We begin with a nanobody sitting against a transcriptional regulator from the TACK group.

Our target is: MDKDLTFFDSKGKFKILRILLKENEINISALLKRTKISYKFVERYLTELEKEGLIRQKRFGKIRIISLEDNKVTRILRDFFTELEDVEEENYIKGYA

Our starting design is: QVQLQESGGGLVQAGGSLRLSCAASGNISNIIAMGWYRQAPGKEREFVASIIGGDLTNYADSVKGRFTISRDNAKNTVYLQMNSLKPEDTAVYYCAVVGLGTNSPRPTYLYWGQGTQVTVSS

Here is the predicted structure of the unmutated complex.
């Protein structure tokens, strides 16, 4: 019950997911700049999200691209989260950061 | 694995109220979010409301101010309080739950209830 927030205990992981739910993909350099999360923690969060089936990573030459997976789960999460950016996105992120 | 049981649907006159419940049971390790969708005959399933974690709520524009989603902190149960019901709210209402699996790696899963009929008569 109170542990139903375990997925969101990681404020950085939540930031990354929200960006991808909104924008579908982002390169690693832009992700680091926008989230202001250290490379070490971003790598951990991306690994977790990939194992959870929520993202995938692609390399195009020297560029690494992070993309939202396209599946039933991510489509539902997009619905659940999209309305949040209209009302409390900034405050929610600050509260979890 | 995870089983969802909706209840609380039925027939009500316009302007009335209903309260839907969705109880999640089974092997539940982490629930990311819970929500409600609805589908009227011949129409696509549409988002109604969601609750993320224990308290972060979101609503479709068509139900804002009339519907309230909430969660029982002691249970994995989500509620949809539906007030000022209109004939246009007539639909089968489905509970949706996104959670993490218990096995490693822990992929996310999407679970759907079987639906509960809400009929609003004029």
């Amino acid at each position: 019950m109170d542990k139903d927030l375990t997925f969101f205990d990681s404020k950085g992981k939540f930031k990354i997911l929200r960006i991808l739910l909104k924008e579908n993909e982002i390169n690693i350099s832009a992700l680091l700049k926008r989230t202001k999360i250290s490379y070490k923690f971003v790598e951990r969060y991306l690994t977790e999200l990939e194992k959870e089936g929520l993202i995938r990573q692609k390399r195009f030459g020297k560029i690494r691209i992070i993309s939202l997976e396209d599946n039933k789960v991510t489509r539902i999460l997009r619905d659940f989260f999209t309305e949040l950016e209209d009302v409390e996105e900034e405050n929610y992120i600050k509260g979890y950061a | 694995q995870v089983q969802l049981q909706e209840s609380g649907g039925g027939l009500v006159q316009a302007g009335g109220s209903l309260r839907l419940s969705c109880a999640a049971s089974g092997n539940i390790s982490n629930i990311i979010a819970m929500g409600w969708y609805r589908q009227a005959p011949g129409k696509e399933r549409e988002f109604v409301a969601s609750i993320i974690g224990g308290d972060l709520t979101n609503y479709a524009d068509s139900v804002k101010g009339r519907f309230t989603i909430s969660r029982d902190n002691a249970k994995n149960t989500v509620y949809l309080q539906m007030n000022s019901l209109k004939p246009e709210d007539t639909a089968v209402y489905y509970c949706a739950v996104v959670g993490l699996g218990t096995n490693s790696p822990r992929p996310t899963y999407l679970y759907w209830g079987q639906g509960t009929q809400v009929t609003v008569s004029s």

Numbering runs sequentially along each chain, without an antibody scheme. Every structure and binding outcome here is computed, and none is measured.

The binder's A33, Y37, F47, S50 and I52 gather around the target's helical F80, and Y37 hydrogen-bonds to target D79. CDR1 reaches target F7 and F8, while CDR3 covers target E52, V73, I76 and L77. Each variant is built on the best design so far, the parent.

Take N30D+L56M+A96K. N30 grazes the target's N-terminus, L56 rests on target L84, and A96 brushes target F80. The prediction classes this variant as strongly affinity-reducing. No reliable pose emerges. Lysine beside an aromatic patch may mean a buried charge, though any of the edits could be responsible.

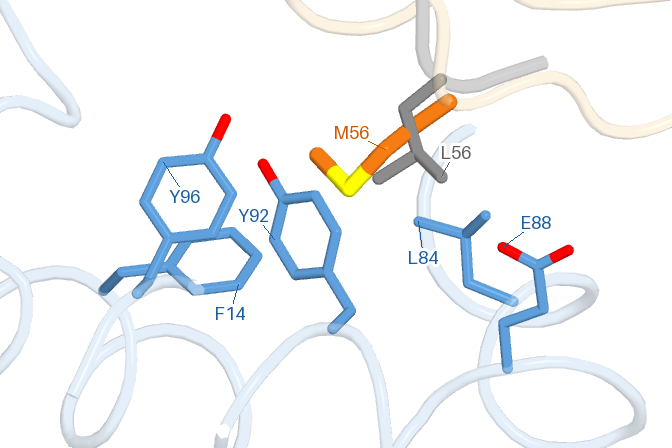
L56M on the parent's pose near target F14, L84 and E88, with old side chains gray, new ones orange and target residues blue. Dashes in these pictures mark polar contacts in a single prediction; the text follows the consensus of the predictions, so the two can differ.

Next comes G35H+I52F+T57I. I52 lies against target F8, F80, F81 and L84, while G35 skims target F80 and T57 skims target L84. According to the prediction, the binder becomes much worse at holding the target. It finds no convincing position, perhaps because two new rings crowd the area around target F80.

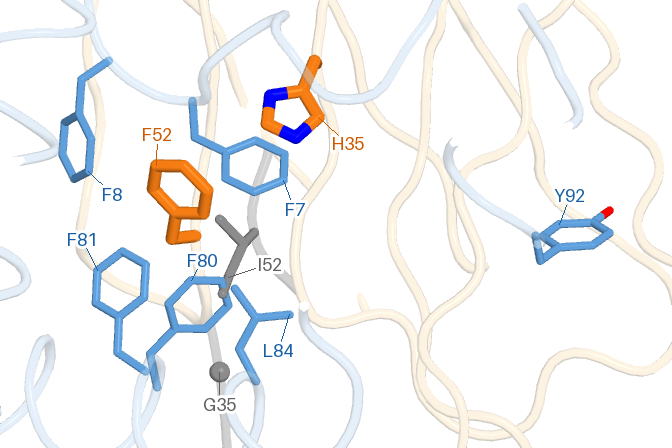
I52F and G35H with target F8, F80, F81 and L84.

In G53R+T57I+V98G, V98 starts against target I76 and L77, and G53 and T57 just reach target L5 and L84, respectively. Upon these edits, the modelled complex forms far less readily. Its pose is uncertain. Glycine removes a hydrophobic contact, a plausible cost, although the other edits may contribute.

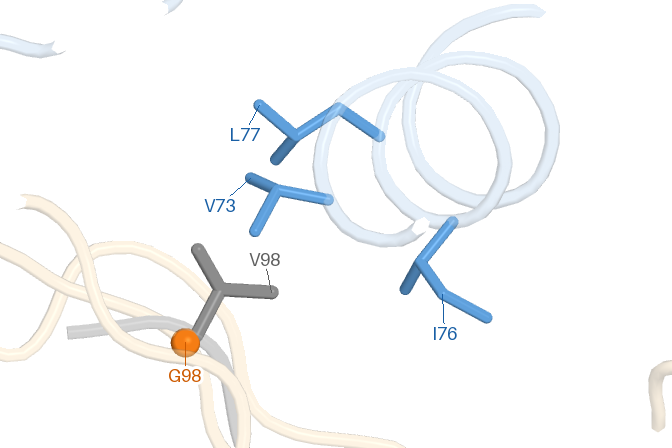
V98G on the parent's pose, beside target V73, I76 and L77.

Now consider Y59A+T108W. Y59 hardly meets target E83. T108 hydrogen-bonds to the backbone of target E52 and touches target L54 and V73. The computed binding call is essentially unchanged. Tryptophan lies against those same residues but loses the hydrogen bonds, possibly an even trade. We keep the parent.

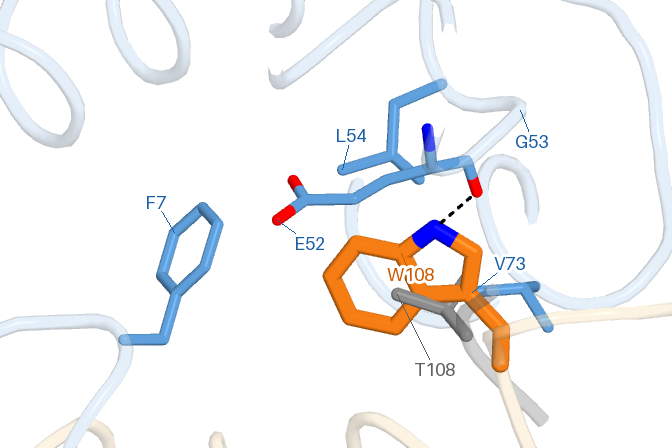
T108W with target E52, L54 and V73.

L100M+T108W pairs that tryptophan with an edit at L100, which touches target F7 and E52. Relative to the parent, predicted binding stays about level. W108 now also reaches target F8 and L77 and hydrogen-bonds to target E52. But M100 keeps only target F7, and binder R71 stops packing against target D4, so gains and losses may cancel.

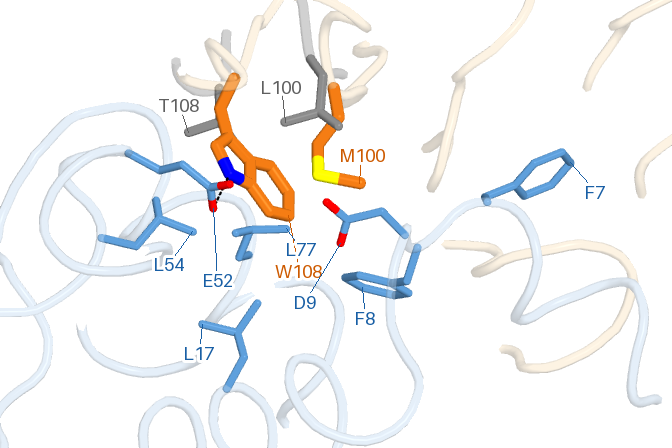
T108W and L100M among target F7, F8, E52, L54 and L77.

I32L+T108I changes I32, which rests on target F7 and F8, and the threonine bonded to target E52. The computed classification is strongly affinity-reducing. No dependable pose remains. Isoleucine lacks threonine's hydroxyl, and leucine branches differently from isoleucine, so either bonding or fit could suffer.

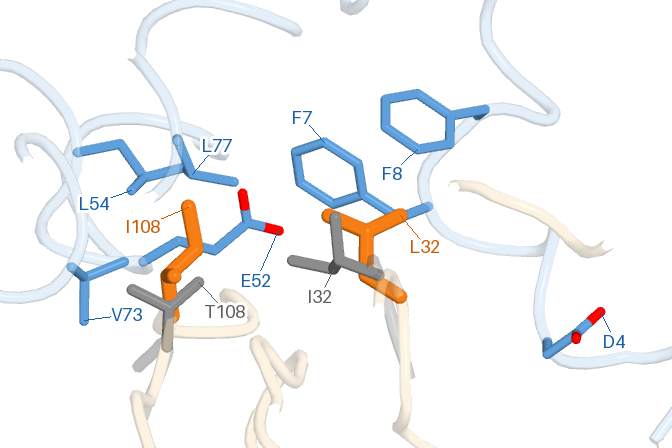
T108I and I32L on the parent's pose, with target F7, F8, E52 and V73.

For G54S+L110W, G54 sits lightly by target L5, and L110 lies on target K72 and I76. The prediction makes this binder far worse at holding the target. The model cannot place it with confidence. Tryptophan may be too large there, or the serine may disturb CDR2.

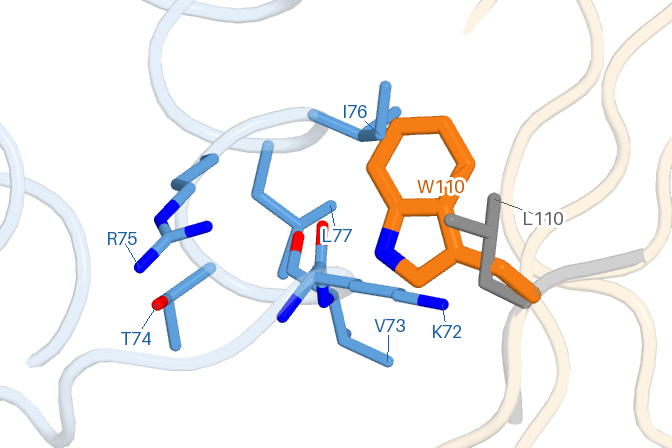
L110W on the parent's pose, near target K72, V73 and I76.

Then comes I32F+N58V+T108W. I32 touches target F7 and F8, N58 bonds to the backbone of target F80 and touches target E83, and T108 bonds to target E52. With these edits, the complex is predicted to form more readily. F32 reaches target F7, L77 and F81, V58 meets target E83 and L84, and W108 hydrogen-bonds to target E52. Broader hydrophobic packing probably outweighs the bond lost at 58, though no edit is isolated. All three pass into the new parent.

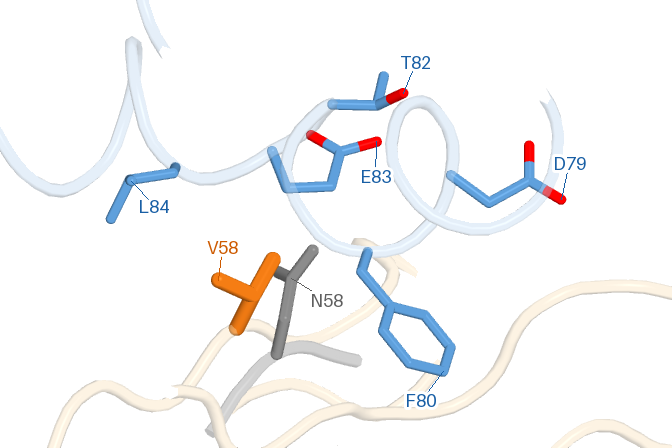
N58V beside target F80, E83 and L84.

N30S+G35W alters light contacts, N30 with target K3 and G35 with target F80. The predicted call is greatly weakened binding. There is no trustworthy pose. As with histidine earlier, a ring at 35 may need space that only a tiny residue leaves.

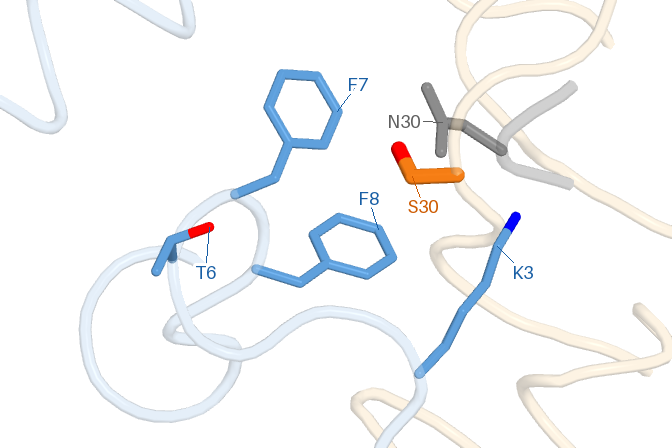
N30S near target K3, T6, F7 and F8.

In S29A+N30D+L110F, S29 has no lasting contact, N30 grazes target K3, and L110 covers target K72 and I76. Against the parent, modelled binding deteriorates sharply. D30 meets target T6, F110 keeps leucine's partners, and binder Y37 loses target I76. The ring may disturb neighboring packing, but these contacts hardly explain so large a drop.

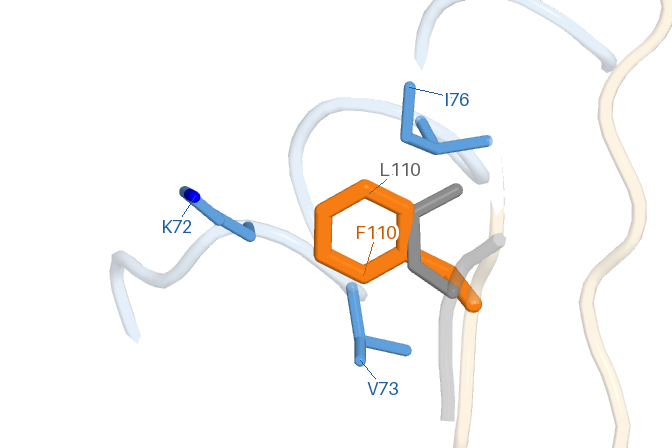
L110F with target K72, V73 and I76.

Consider V58L+P107R. V58 touches target E83 and L84, while P107 has no regular partner. This variant is predicted to be affinity-reducing. L58 trades target L84 for F80 and F81, binder F47 loses target D79, and R107 only skims target K51 through G53. Leucine may displace its neighbors, or losing proline may loosen CDR3.

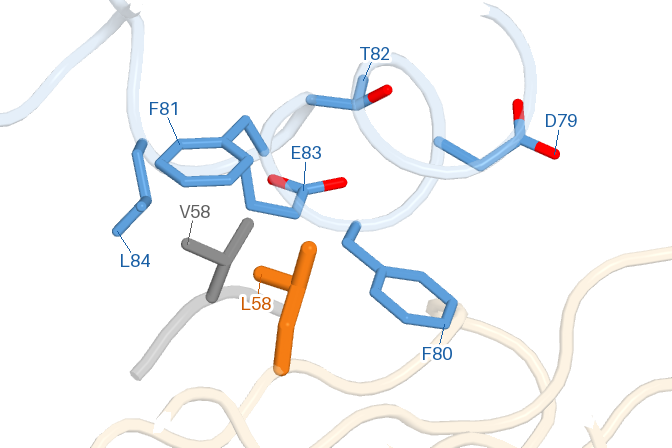
V58L beside target D79, F80, F81, E83 and L84.

G99A+L100M edits adjacent CDR3 residues. G99 makes no consistent contact, and L100 touches target E52. According to the prediction, the binder holds the target better. Neither position gains a partner, but F32 adds target L17 and W108 gains a backbone hydrogen bond with target E52, while V98 loses target I76. The effect may come through loop shape, since alanine restricts the backbone. Both edits are carried forward.

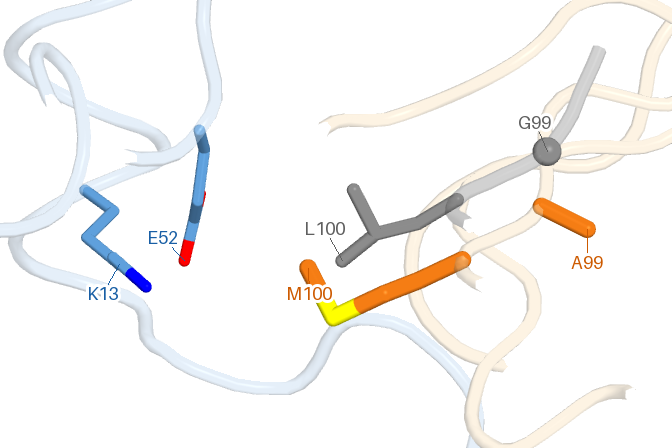
L100M and G99A with target K13 and E52.

With N27P+G54R, we change N27, which has no steady partner, and G54, which brushes target F7. The modelled complex forms about as readily as before. P27 stays clear and R54 only grazes target D2 and L5, apparently too little to matter. The parent stays.

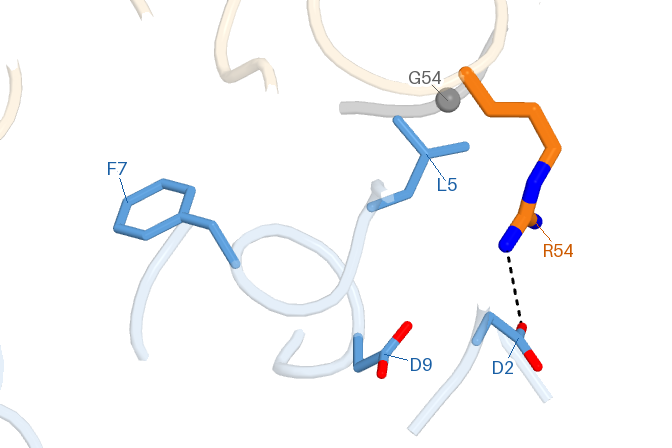
G54R near target D2, L5, F7 and D9.

Next is N30Y+G35Y. In this parent N30 hydrogen-bonds to target T6, and G35 skims target F80. The computed call is much weaker binding. No credible pose appears. The bond to target T6 may be lost, and crowding at 35 would fit every ring tried there, although each came with other edits.

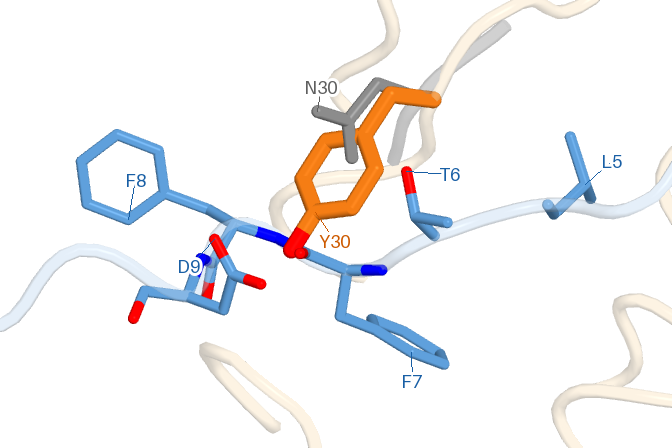
N30Y on the parent's pose, beside target T6, F7 and F8.

N27E+F32W changes the noncontacting N27 and enlarges F32, which lies among target F8, L17, L77 and F81. Relative to the parent, predicted binding falls steeply. The pose shifts, and W32 exchanges target F8 and L17 for L5 and F7. Binder R106 gains a salt bridge to target D9, but K64 loses one to target E85, and L56 leaves target F14 and E88. The larger ring may lever the binder out of place.

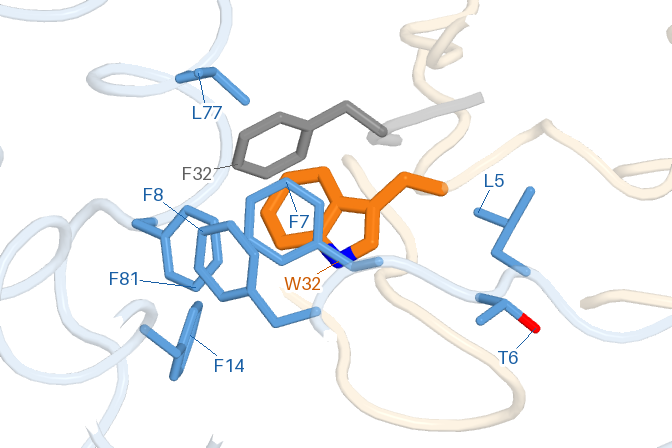
F32W among target L5, F7, F8, L77 and F81.

In S50Y+Y109P, S50 touches target F80 and hydrogen-bonds to its backbone, while Y109 grazes target V73. The model classes the pair as severely affinity-reducing. The binder's placement becomes uncertain. Tyrosine probably cannot fit where serine bonds, and proline could distort CDR3.

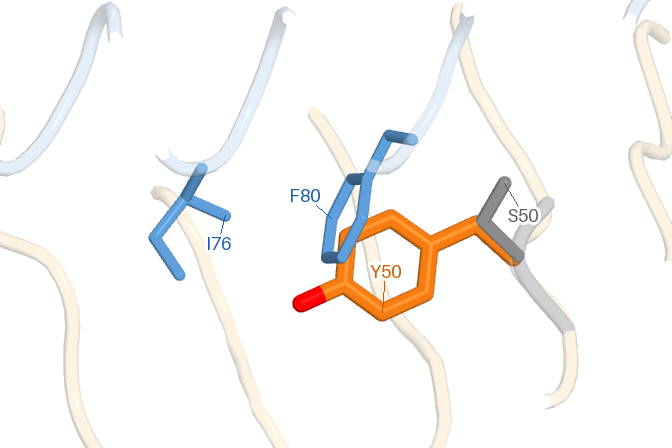
S50Y on the parent's pose, with target I76 and F80.

S29R+W108T restores the original threonine. S29 brushes target D4, and W108 touches target E52 and L54, hydrogen-bonding to the former. The binder is predicted to hold the target much less well. R29 finds no partner. T108 still bonds to target E52 but packs only against target V73, and F32 loses target L17, L77 and F81. Tryptophan may support F32's packing, though the arginine could also be at fault.

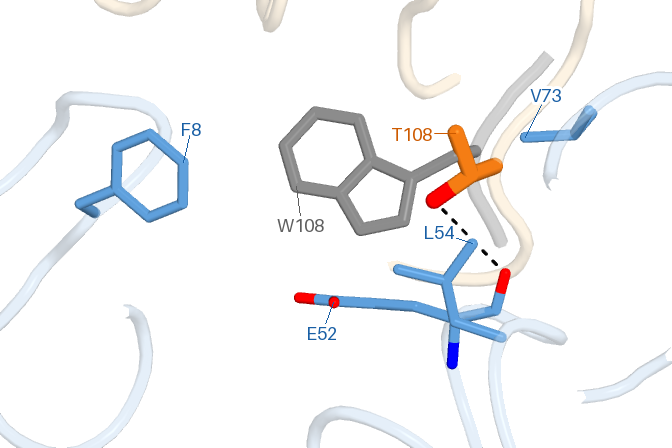
W108T with target F8, E52, L54 and V73.

Now take S29P+G54Y, where S29 lightly touches target D4 and G54 target F7. Upon these edits, the computed complex forms more readily. P29 makes no lasting contact and Y54 only skims target F7, but the pose moves. V98 gains target L77, M100 target F8 and P105 target K51, while F32 loses target L17, I52 target F80 and V58 target E83. Altered loop shapes may reseat the binder. This becomes the parent.

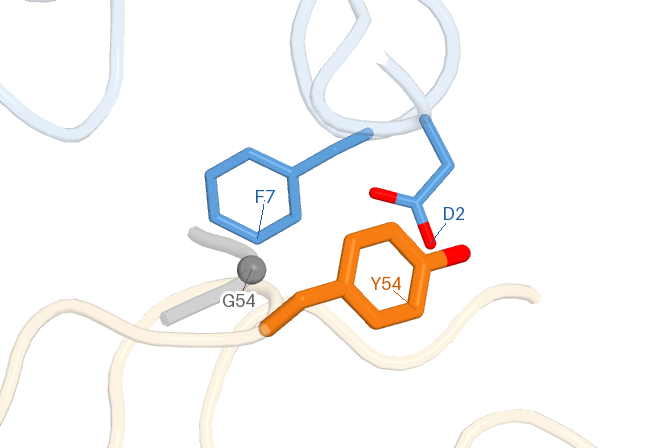
G54Y near target D2 and F7, with the old binder laid onto the new pose.

S50W+A96Y edits S50, bonded to the backbone of target F80, and A96, which brushes that residue. The predicted call is far weaker binding. No reliable pose survives. Both rings probably crowd target F80, consistent with the earlier large side chains at these positions.

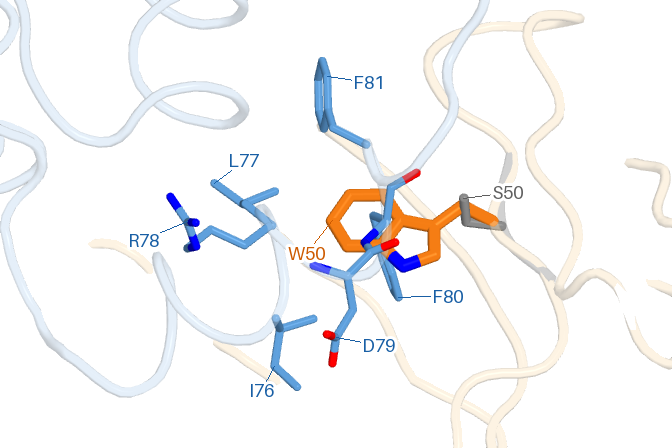
S50W on the parent's pose, near target I76, D79, F80 and F81.

The best design therefore carries S29P+I32F+G54Y+N58V+G99A+L100M+T108W. It has a confidently modelled interface and is predicted to bind far better than the start.

Its sequence is: QVQLQESGGGLVQAGGSLRLSCAASGNIPNIFAMGWYRQAPGKEREFVASIIGYDLTVYADSVKGRFTISRDNAKNTVYLQMNSLKPEDTAVYYCAVVAMGTNSPRPWYLYWGQGTQVTVSS

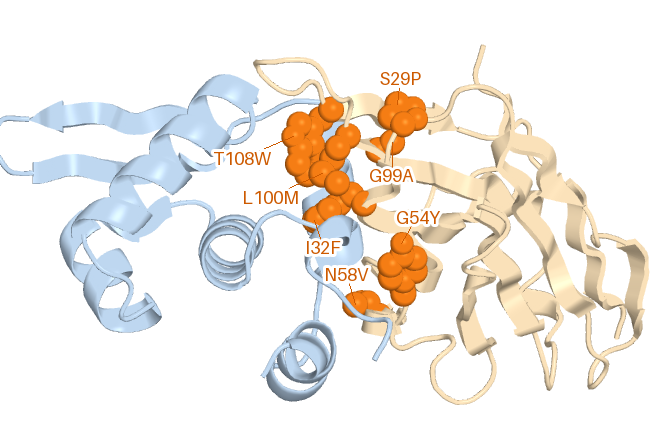
The final complex, with the target pale blue, the binder pale orange and side chains that differ from the start as orange spheres.

So what does this target want? The predictions favor broad hydrophobic coverage. The binder's F32 and W108 share target F8 and L77, with F32 and I52 also covering target F7, F14 and F81. The binder's aliphatic V98 and L110 join W112 on target I76, and compact V58 meets target L84. Around target F80, the predictions favor the binder's aromatic Y37 and F47 alongside small residues at 33, 35, 50 and 96. Polar contacts complete the fit: binder S50 to the backbone of target F80, Y37 to target D79, W108 to target E52, and R106 to target D9 and E52.

Since edits always come in groups, the cautions are inferences. The predictions argue against bulk at binder positions 35, 50 and 96, rings at 110, tryptophan at 32 and glycine at 98. They favor filling the hydrophobic surface while leaving target F80 its room.